Designing a nanobody against a bacterial toxin

The target is a bacterial toxin with this sequence: MVKWDDFTPYDFEYDFEKDKLAEHGVSFNESVECFFSNYQIRRNKSYNDRYQLIGQSYSGRKLKIIFQLKPNNVVRIITGWQI

The starting nanobody, numbered sequentially along its chain, is: EVQLVESGGGLVQAGGSLRLFCAASGFTVSSLLMAWLRQAPGKRREWVAYITPDGTIKYADSVRDRFTISRDNAKNTVSLQMNSLKPEDTAIYFCAAPYSSYDESGETYYRKIHWGQGTQVTVSS

Here is the predicted structure of the unmutated complex.
């Protein structure tokens, strides 16, 4: 069970070859910025071990980010889009 | 109302030291995770160090063995002792206090981050 109170992302991973964020006009940097915003997290009901974060980029874009949490607070960013 | 006020930033030569302070009001610093983050020009904000309510301390690899986070409950402050400073440490340093809650169902986790204004640290060669 994830203890979100202690959640401090240490490192971020992303598949730059597939680059699914770019399909929605979101940069990798913007997705990472959301983890330093006021955010909310829910479990993704469609996929085990995936979570959805709703946060904000530094420029003020409200984004939904789909991610997996790996050991050692590593966040693997899967995709995301503006909402 | 929650407030965080940083102080102690300035200009220092490489190899020097600075001590940053974060004064908190509106909550007890021992009740929340307290963090230092930094943001250099043109770079994303990154965490530097944090201390949890139970006293667990973590550092980013880039500052481990050079920086020390500590908490003074009597003064309600958190500090960051920075030794052996390098030009790469030049940044605005922020004190942060994440506040967390769950909705009634426990399905949604909320994280609100209280930020200080930031204090500039400039390390010259």
């Amino acid at each position: 069970m994830v203890k979100w109170d202690d959640f401090t992302p240490y490192d971020f991973e992303y598949d730059f070859e597939k680059d699914k964020l770019a399909e929605h006009g979101v940069s990798f940097n913007e997705s990472v910025e959301c983890f330093f915003s006021n955010y909310q997290i829910r479990r993704n009901k469609s996929y085990n071990d995936r979570y959805q974060l709703i946060g904000q980029s530094y420029s003020g874009r409200k984004l939904k980010i789909i991610f997996q949490l790996k050991p050692n607070n590593v966040v693997r960013i899967i995709t995301g889009w503006q909402i | 109302e929650v407030q965080l006020v940083e102080s102690g930033g300035g200009l220092v030569q490489a190899g020097g030291s600075l001590r940053l302070f974060c004064a908190a009001s509106g909550f007890t610093v021992s009740s929340l995770l307290m963090a230092w983050l930094r943001q250099a020009p043109g770079k994303r904000r990154e965490w530097v160090a944090y201390i949890t309510p139970d006293g667990t301390i973590k550092y980013a690899d880039s500052v481990r063995d050079r920086f020390t986070i500590s908490r003074d409950n009597a003064k309600n402050t958190v500090s960051l002792q920075m030794n052996s400073l390098k030009p790469e440490d030049t940044a605005i340093y922020f004190c942060a206090a994440p506040y967390s809650s769950y909705d009634e169902s426990g399905e949604t986790y909320y994280r609100k981050i209280h930020w200080g204004q930031g204090t500039q640290v400039t390390v010259s060669s």

All structures and binding outcomes here are computer predictions, not measurements.

How does binding shift, if at all, with T to D at position 108 of the binder's CDR3? It is predicted to shift downward. T108 rests against the target's Q40 and R42, whereas the mutant cannot be placed reliably on the toxin. Aspartate might seem a natural partner for that arginine, but a nearby opposite charge is no guarantee of a gain.

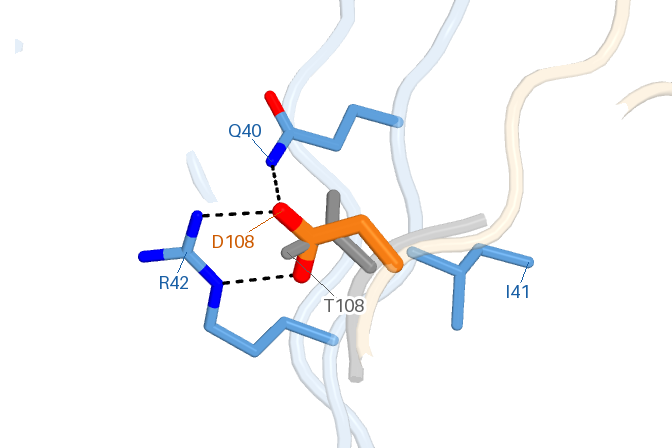
T to D at position 108 is shown beside target Q40, I41 and R42, with the old side chain gray, the new one orange and the target's residues blue. Throughout, dashed lines are the polar contacts of just the one model drawn; the text counts only contacts that most of the models share.

Does I to T at position 57, together with T to I at position 108, reduce affinity? Yes, predicted affinity decreases. The binder's I57, in CDR2, has no steady hold on the target, and T108 lies against target Q40 and R42. No dependable bound structure emerges for the mutant, and neither change can be blamed alone.

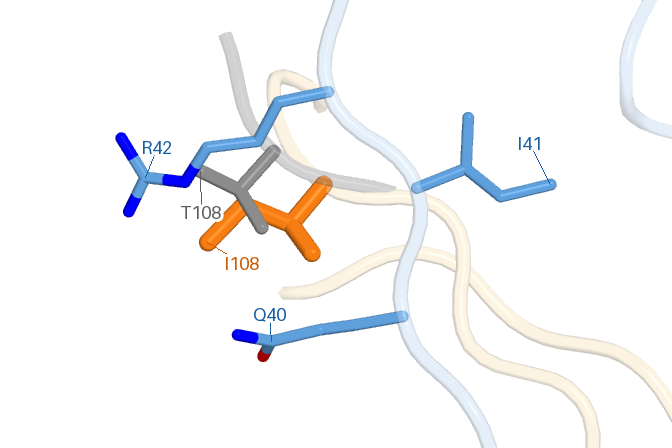
T to I at position 108 is shown with target Q40, I41 and R42.

Would Y to F at position 109 make a stronger or weaker binder? Stronger, by prediction, and this mutant becomes the parent sequence, the base for further changes. The CDR3 tyrosine packs against target W4, Y39 and I41 and hydrogen bonds to the backbone of W4. Phenylalanine gives up that bond but keeps the packing and a backbone-to-backbone bond with I41. This largely hydrophobic patch may prefer a plain ring, since a hydrogen bond does not always repay the cost of taking a hydroxyl out of water.

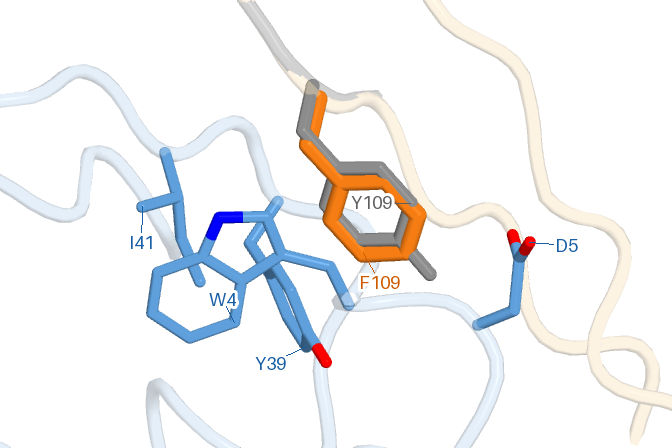
Y to F at position 109 is shown among target W4, D5, Y39 and I41.

Is it worth combining S to I at position 100 with F to M at position 109? Probably not; binding is predicted to fall. In CDR3, S100 only grazes target D5, while isoleucine presses against W4 and D5. Methionine keeps the ring's contacts with target W4 and I41 but loses Y39. The binder's Y102 also loses its bond to the W4 backbone, and its T108 lets go of target R42. Either change could be responsible.

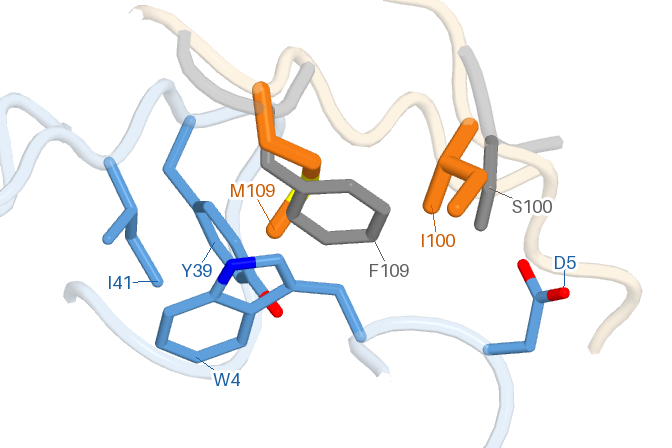
F to M at position 109 and S to I at position 100 appear with target W4, D5, Y39 and I41.

Which way, if any, does binding move with K to L at position 112? It moves sharply downward in the prediction. This CDR3 lysine leans on target N38, and with leucine the binder finds no convincing placement. That contact alone does not explain so large a drop.

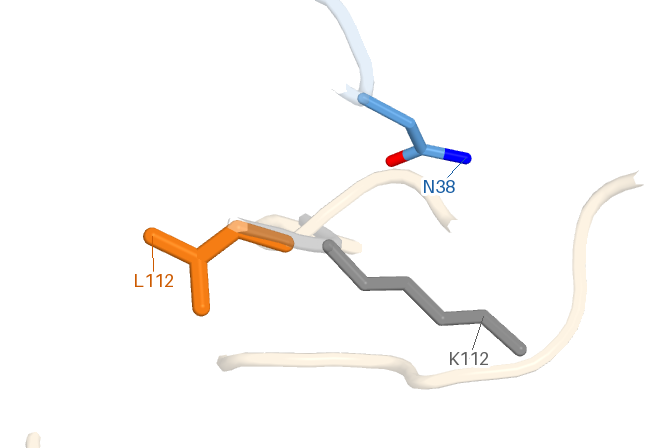
K to L at position 112 is laid onto the parent's pose beside target N38.

Does L to R at position 33, paired with T to I at position 108, reduce affinity? No, predicted affinity increases, and both changes enter the parent sequence. In CDR1, L33 has no steady partner, but arginine forms a salt bridge with target D6 and hydrogen bonds to the D6 backbone and to T8. I108 keeps the packing against target Q40 and R42 without threonine's hydrogen bond to R42. Meanwhile the binder's E107 gains a salt bridge to R42, and its R45 slips off target F36. The new charge pairs plausibly help, though the credit cannot be divided between the changes.

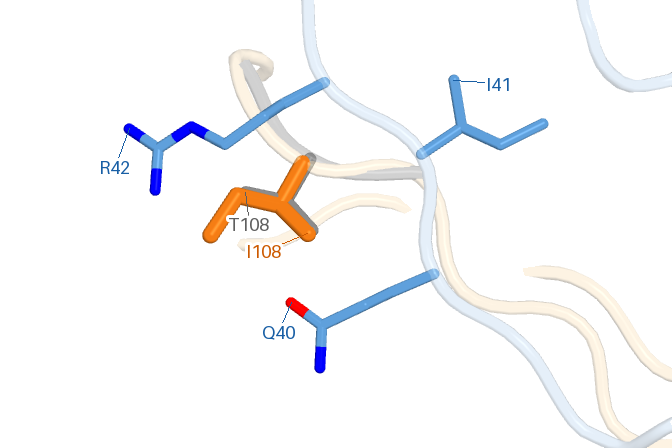
T to I at position 108 is shown next to target Q40, I41 and R42.

With S to T at position 31, would you call the binder stronger or weaker? Neither; predicted binding is comparable, and the parent sequence keeps serine. Neither residue makes lasting contact with the toxin from this CDR1 position, so the extra methyl group probably has little to act on.

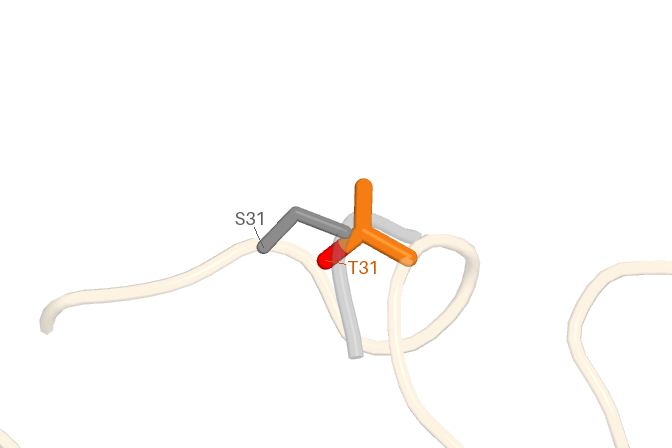
S to T at position 31 is shown, with no target residue near enough to draw.

Are E to R at position 107 and F to R at position 109 worth making together? Probably not; binding is predicted to fall steeply, and the mutant has no reliable bound arrangement. In the parent, E107 pairs with target R42, and F109 sits against target W4, D5, Y39 and I41. One arginine would face a like charge and the other would bring charge into a mostly hydrophobic patch, so both are suspects.

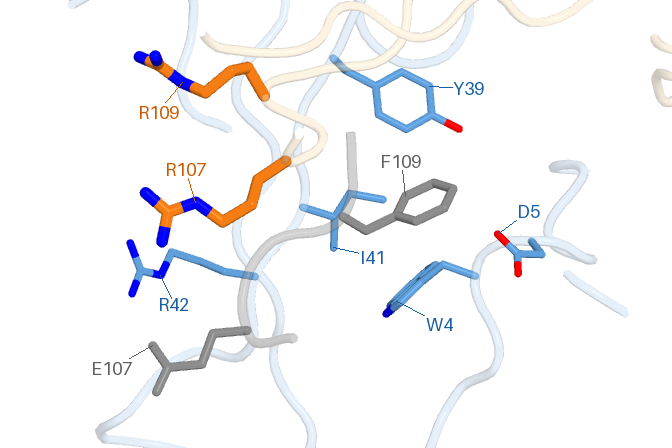
F to R at position 109 and E to R at position 107 are laid onto the parent's pose with target W4, D5, Y39, I41 and R42.

How does binding respond to F to Y at position 109? It is predicted to shift downward. Tyrosine keeps the ring's packing and regains its bond to the target's W4 backbone, but binder R33 loses its bond to the D6 backbone, and binder R111 loses one to target Y39. Accommodating the hydroxyl may disturb other contacts.

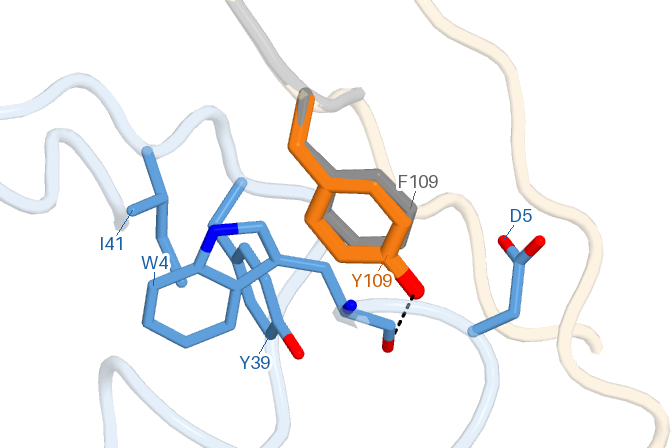
F to Y at position 109 is shown with target W4, D5, Y39 and I41.

Does S to N at position 30, combined with F to Y at position 109, lower affinity? Yes, computed affinity decreases. Position 30, in CDR1, has no steady target contact before or after. Tyrosine again bonds to the target's W4 backbone while the same bonds from binder R33 and R111 disappear. Ring packing against target D5 and the salt bridge from E107 to target R42 go too. Since tyrosine alone is unfavorable, it is the likelier cause.

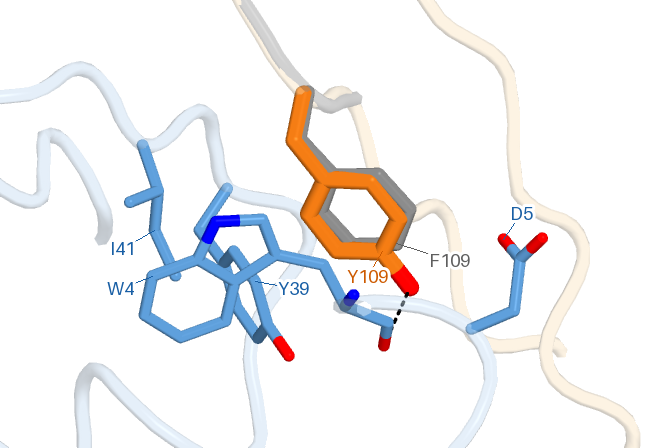
F to Y at position 109 appears beside target W4, D5, Y39 and I41.

Would P to I at position 98 leave the binder stronger or weaker? Stronger, as modelled, and the change joins the parent sequence. Neither residue touches the toxin steadily, so direct contact does not explain the gain. Elsewhere, binder R45 returns to target F36, and binder R33 loses its bond to the D6 backbone. Proline restricts the backbone, and replacing it may let CDR3 settle more favorably.

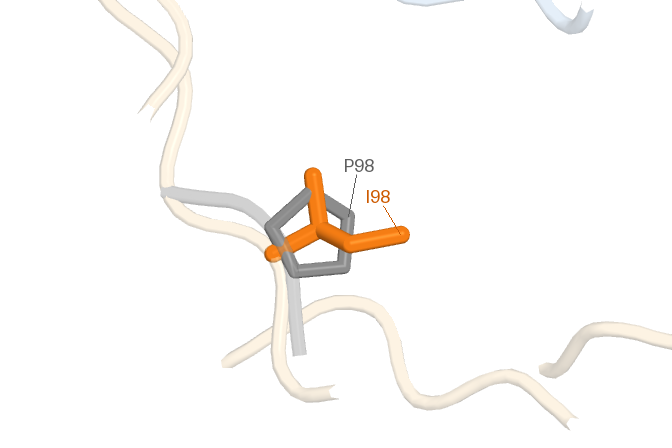
P to I at position 98 is shown, with no target residue close enough to include.

Is F to Y at position 109 worth it now that I98 is in place? Probably not; a large fall in binding is predicted. Tyrosine keeps the packing and adds its bond to the target's W4 backbone, and binder S100 gains a bond to D5. However, binder R45 leaves target F36, and binder R111 and W115 lose bonds to the target backbone at D5 and F36, respectively. Again, a local hydrogen bond seems to come at the expense of the wider interface.

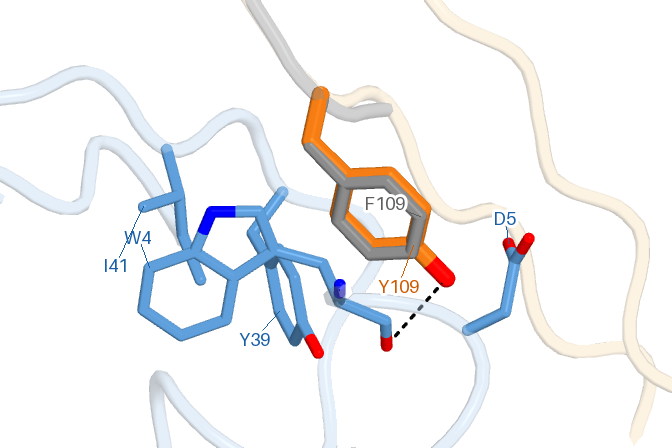
F to Y at position 109 is drawn among target W4, D5, Y39 and I41.

What shift in binding, if any, follows R to W at position 111? A downward one is predicted. This CDR3 arginine hydrogen bonds to the target backbone at W4, D5 and F7, and also to Y39. Tryptophan keeps the packing and backbone pairing with Y39 and touches target S37, but loses the other bonds, while binder I113 moves from target F36 to S37. An indole probably cannot replace arginine's fan of hydrogen bond donors.

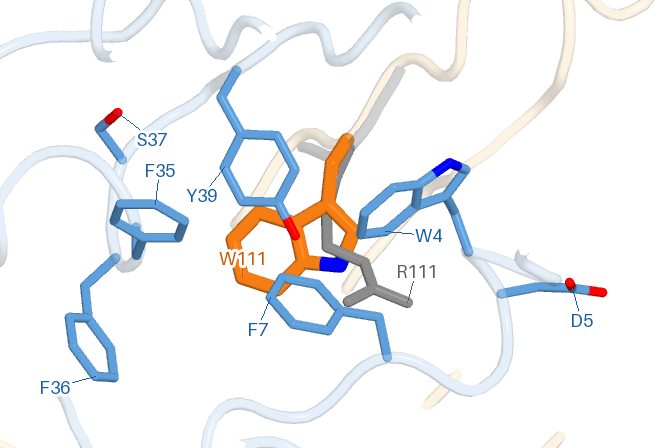
R to W at position 111 is shown with target residues including W4, D5, F7, S37 and Y39.

Does Y to T at position 50 reduce affinity? No, predicted affinity seems steady, and the parent sequence stays as it is. This CDR2 tyrosine only brushes target T8, so little appears to be lost when threonine makes no regular contact.

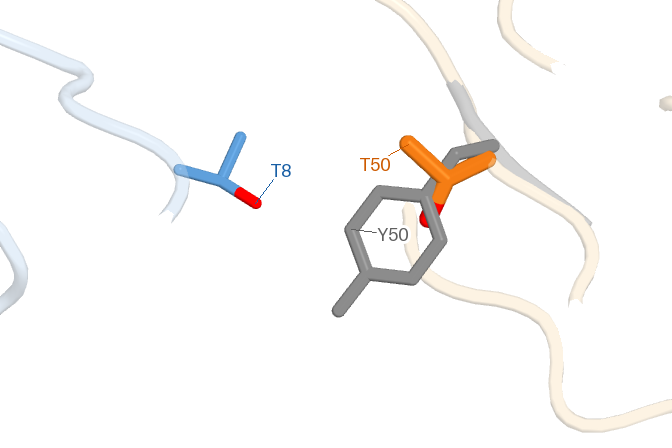
Y to T at position 50 is shown near target T8.

Would S to K at position 100 give a stronger or weaker binder? Much weaker, according to the prediction. Serine hardly reaches target D5, whereas lysine packs against it and bonds to its backbone. Yet binder R111 loses its bonds to the target backbone at W4, D5 and F7, turning to F35 and S37 instead. The long, positive lysine may crowd or repel the arginine out of its preferred place.

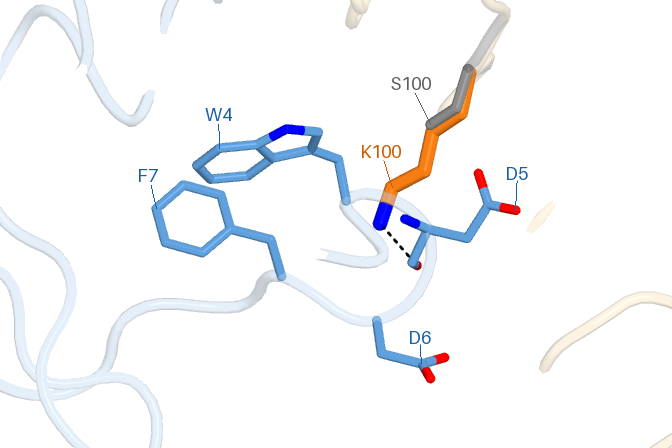
S to K at position 100 is shown with target W4, D5, D6 and F7.

Is Y to I at position 50 worth making? Not for binding; little difference is expected, and tyrosine stays. Isoleucine skims target T8 just as tyrosine does, which suggests that this position contributes little.

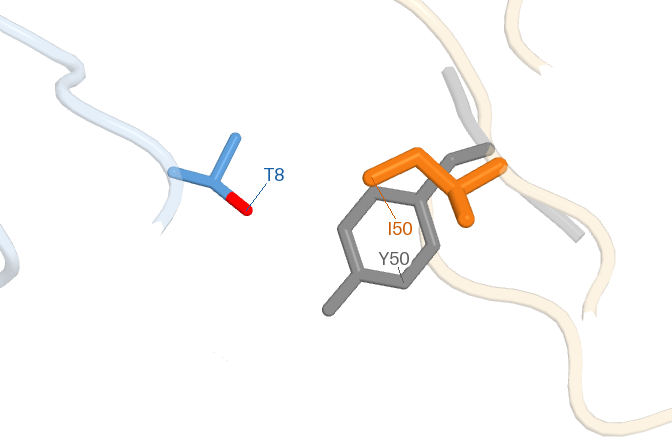
Y to I at position 50 appears beside target T8.

Does binding shift with K to L at position 112 in the current parent sequence? No appreciable shift is predicted, and lysine is retained. Leucine rests on target N38 as lysine does, so the charge seems dispensable here. The same change is very damaging in the earlier parent, before the changes at 33, 98 and 108. Perhaps the improved interface absorbs it better, but the contacts do not show why.

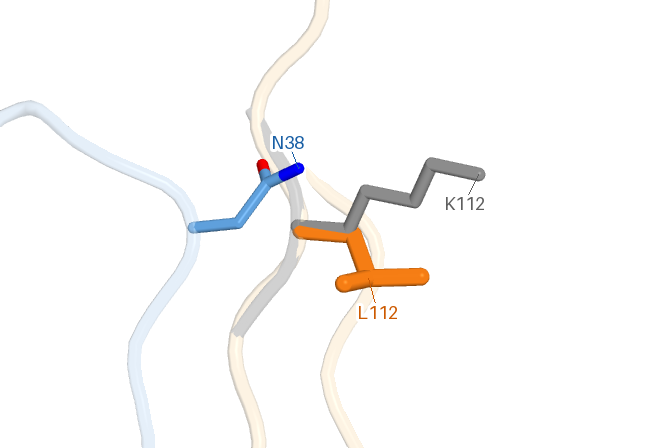
K to L at position 112 is shown against target N38.

Does R to P at position 33 cost the binder affinity? Yes, modelled affinity decreases. Arginine makes a salt bridge with target D6 and bonds to the D5 backbone. Proline has no steady contact, although binder A60 now meets target Y10. The cause could be the missing interactions or proline's constraint on the CDR1 backbone.

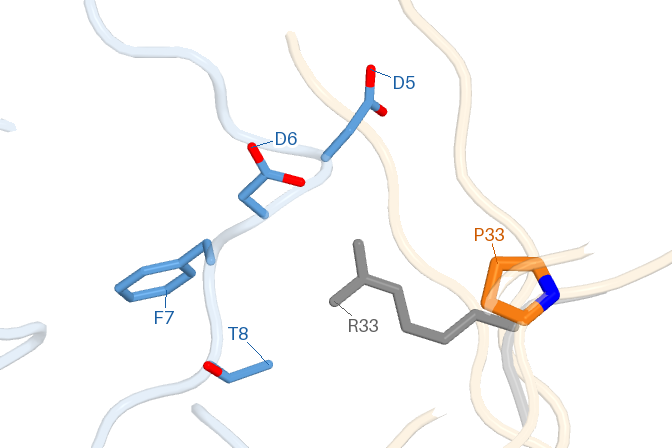
R to P at position 33 is shown with target D5, D6, F7 and T8.

Would you expect a stronger or weaker binder from R to L at position 33? Neither; predicted binding is comparable, and arginine stays. Leucine loses the salt bridge to target D6 and scarcely touches D5, so arginine's contacts appear optional in this parent. Proline's penalty therefore more likely reflects loop shape, and the earlier paired gain cannot safely be assigned to R33.

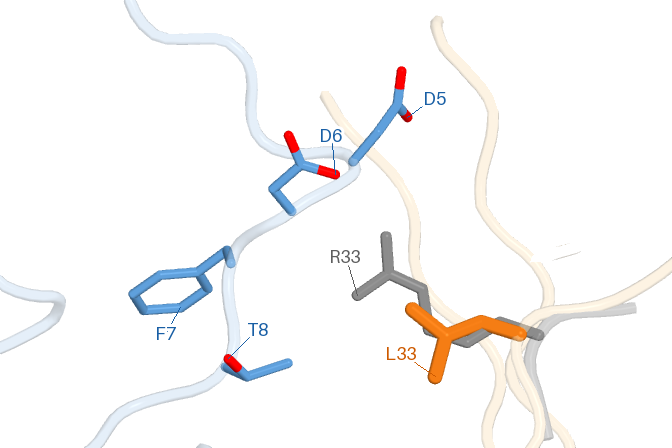
R to L at position 33 appears with target D5, D6, F7 and T8.

The best design overall carries L to R at position 33, P to I at position 98, T to I at position 108 and Y to F at position 109. It has a confidently modelled interface and is predicted to bind far better than the starting nanobody.

Its sequence is: EVQLVESGGGLVQAGGSLRLFCAASGFTVSSLRMAWLRQAPGKRREWVAYITPDGTIKYADSVRDRFTISRDNAKNTVSLQMNSLKPEDTAIYFCAAIYSSYDESGEIFYRKIHWGQGTQVTVSS

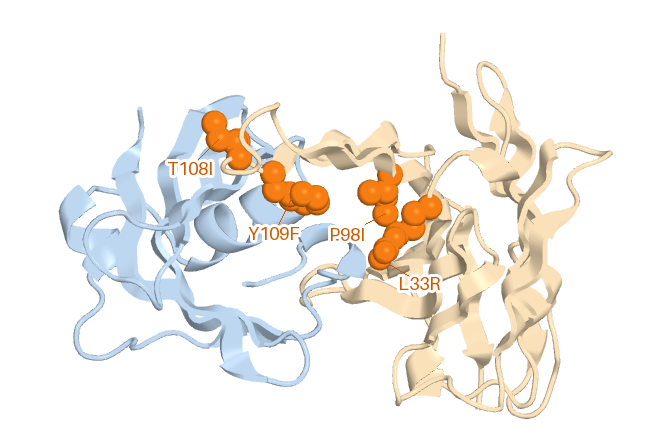
The whole final complex shows the target in pale blue and the binder in pale orange, with side chains that differ from the start as orange spheres.

The predictions favor a binder that lays CDR3 along the target from F36 to R42, with binder positions 109 and 111 pairing backbone to backbone with target I41 and Y39. At 109 they favor phenylalanine, a ring without a hydroxyl, against target W4 and Y39. At 111 they favor arginine, which reaches the target backbone at W4, D5 and F7, with a small serine at 100 apparently leaving it room. Isoleucine is preferred to proline at 98, and isoleucine at 108 fits against target Q40 and R42, though its own contribution is never isolated. The binder's L37, R45, I113 and W115 surround target F36, and its W47 covers target T8 to Y10, but these positions are untested.

Binder positions 31 and 50 tolerate the changes tried, 33 accepts arginine or leucine, and lysine is the safer choice at 112. The predictions disfavor tyrosine at 109, tryptophan at 111, lysine at 100, aspartate at 108, proline at 33, and arginines at 107 and 109 together. On this toxin, a new contact tends to bring no predicted benefit when the hydrogen bonds of the binder's R111 are lost along the way.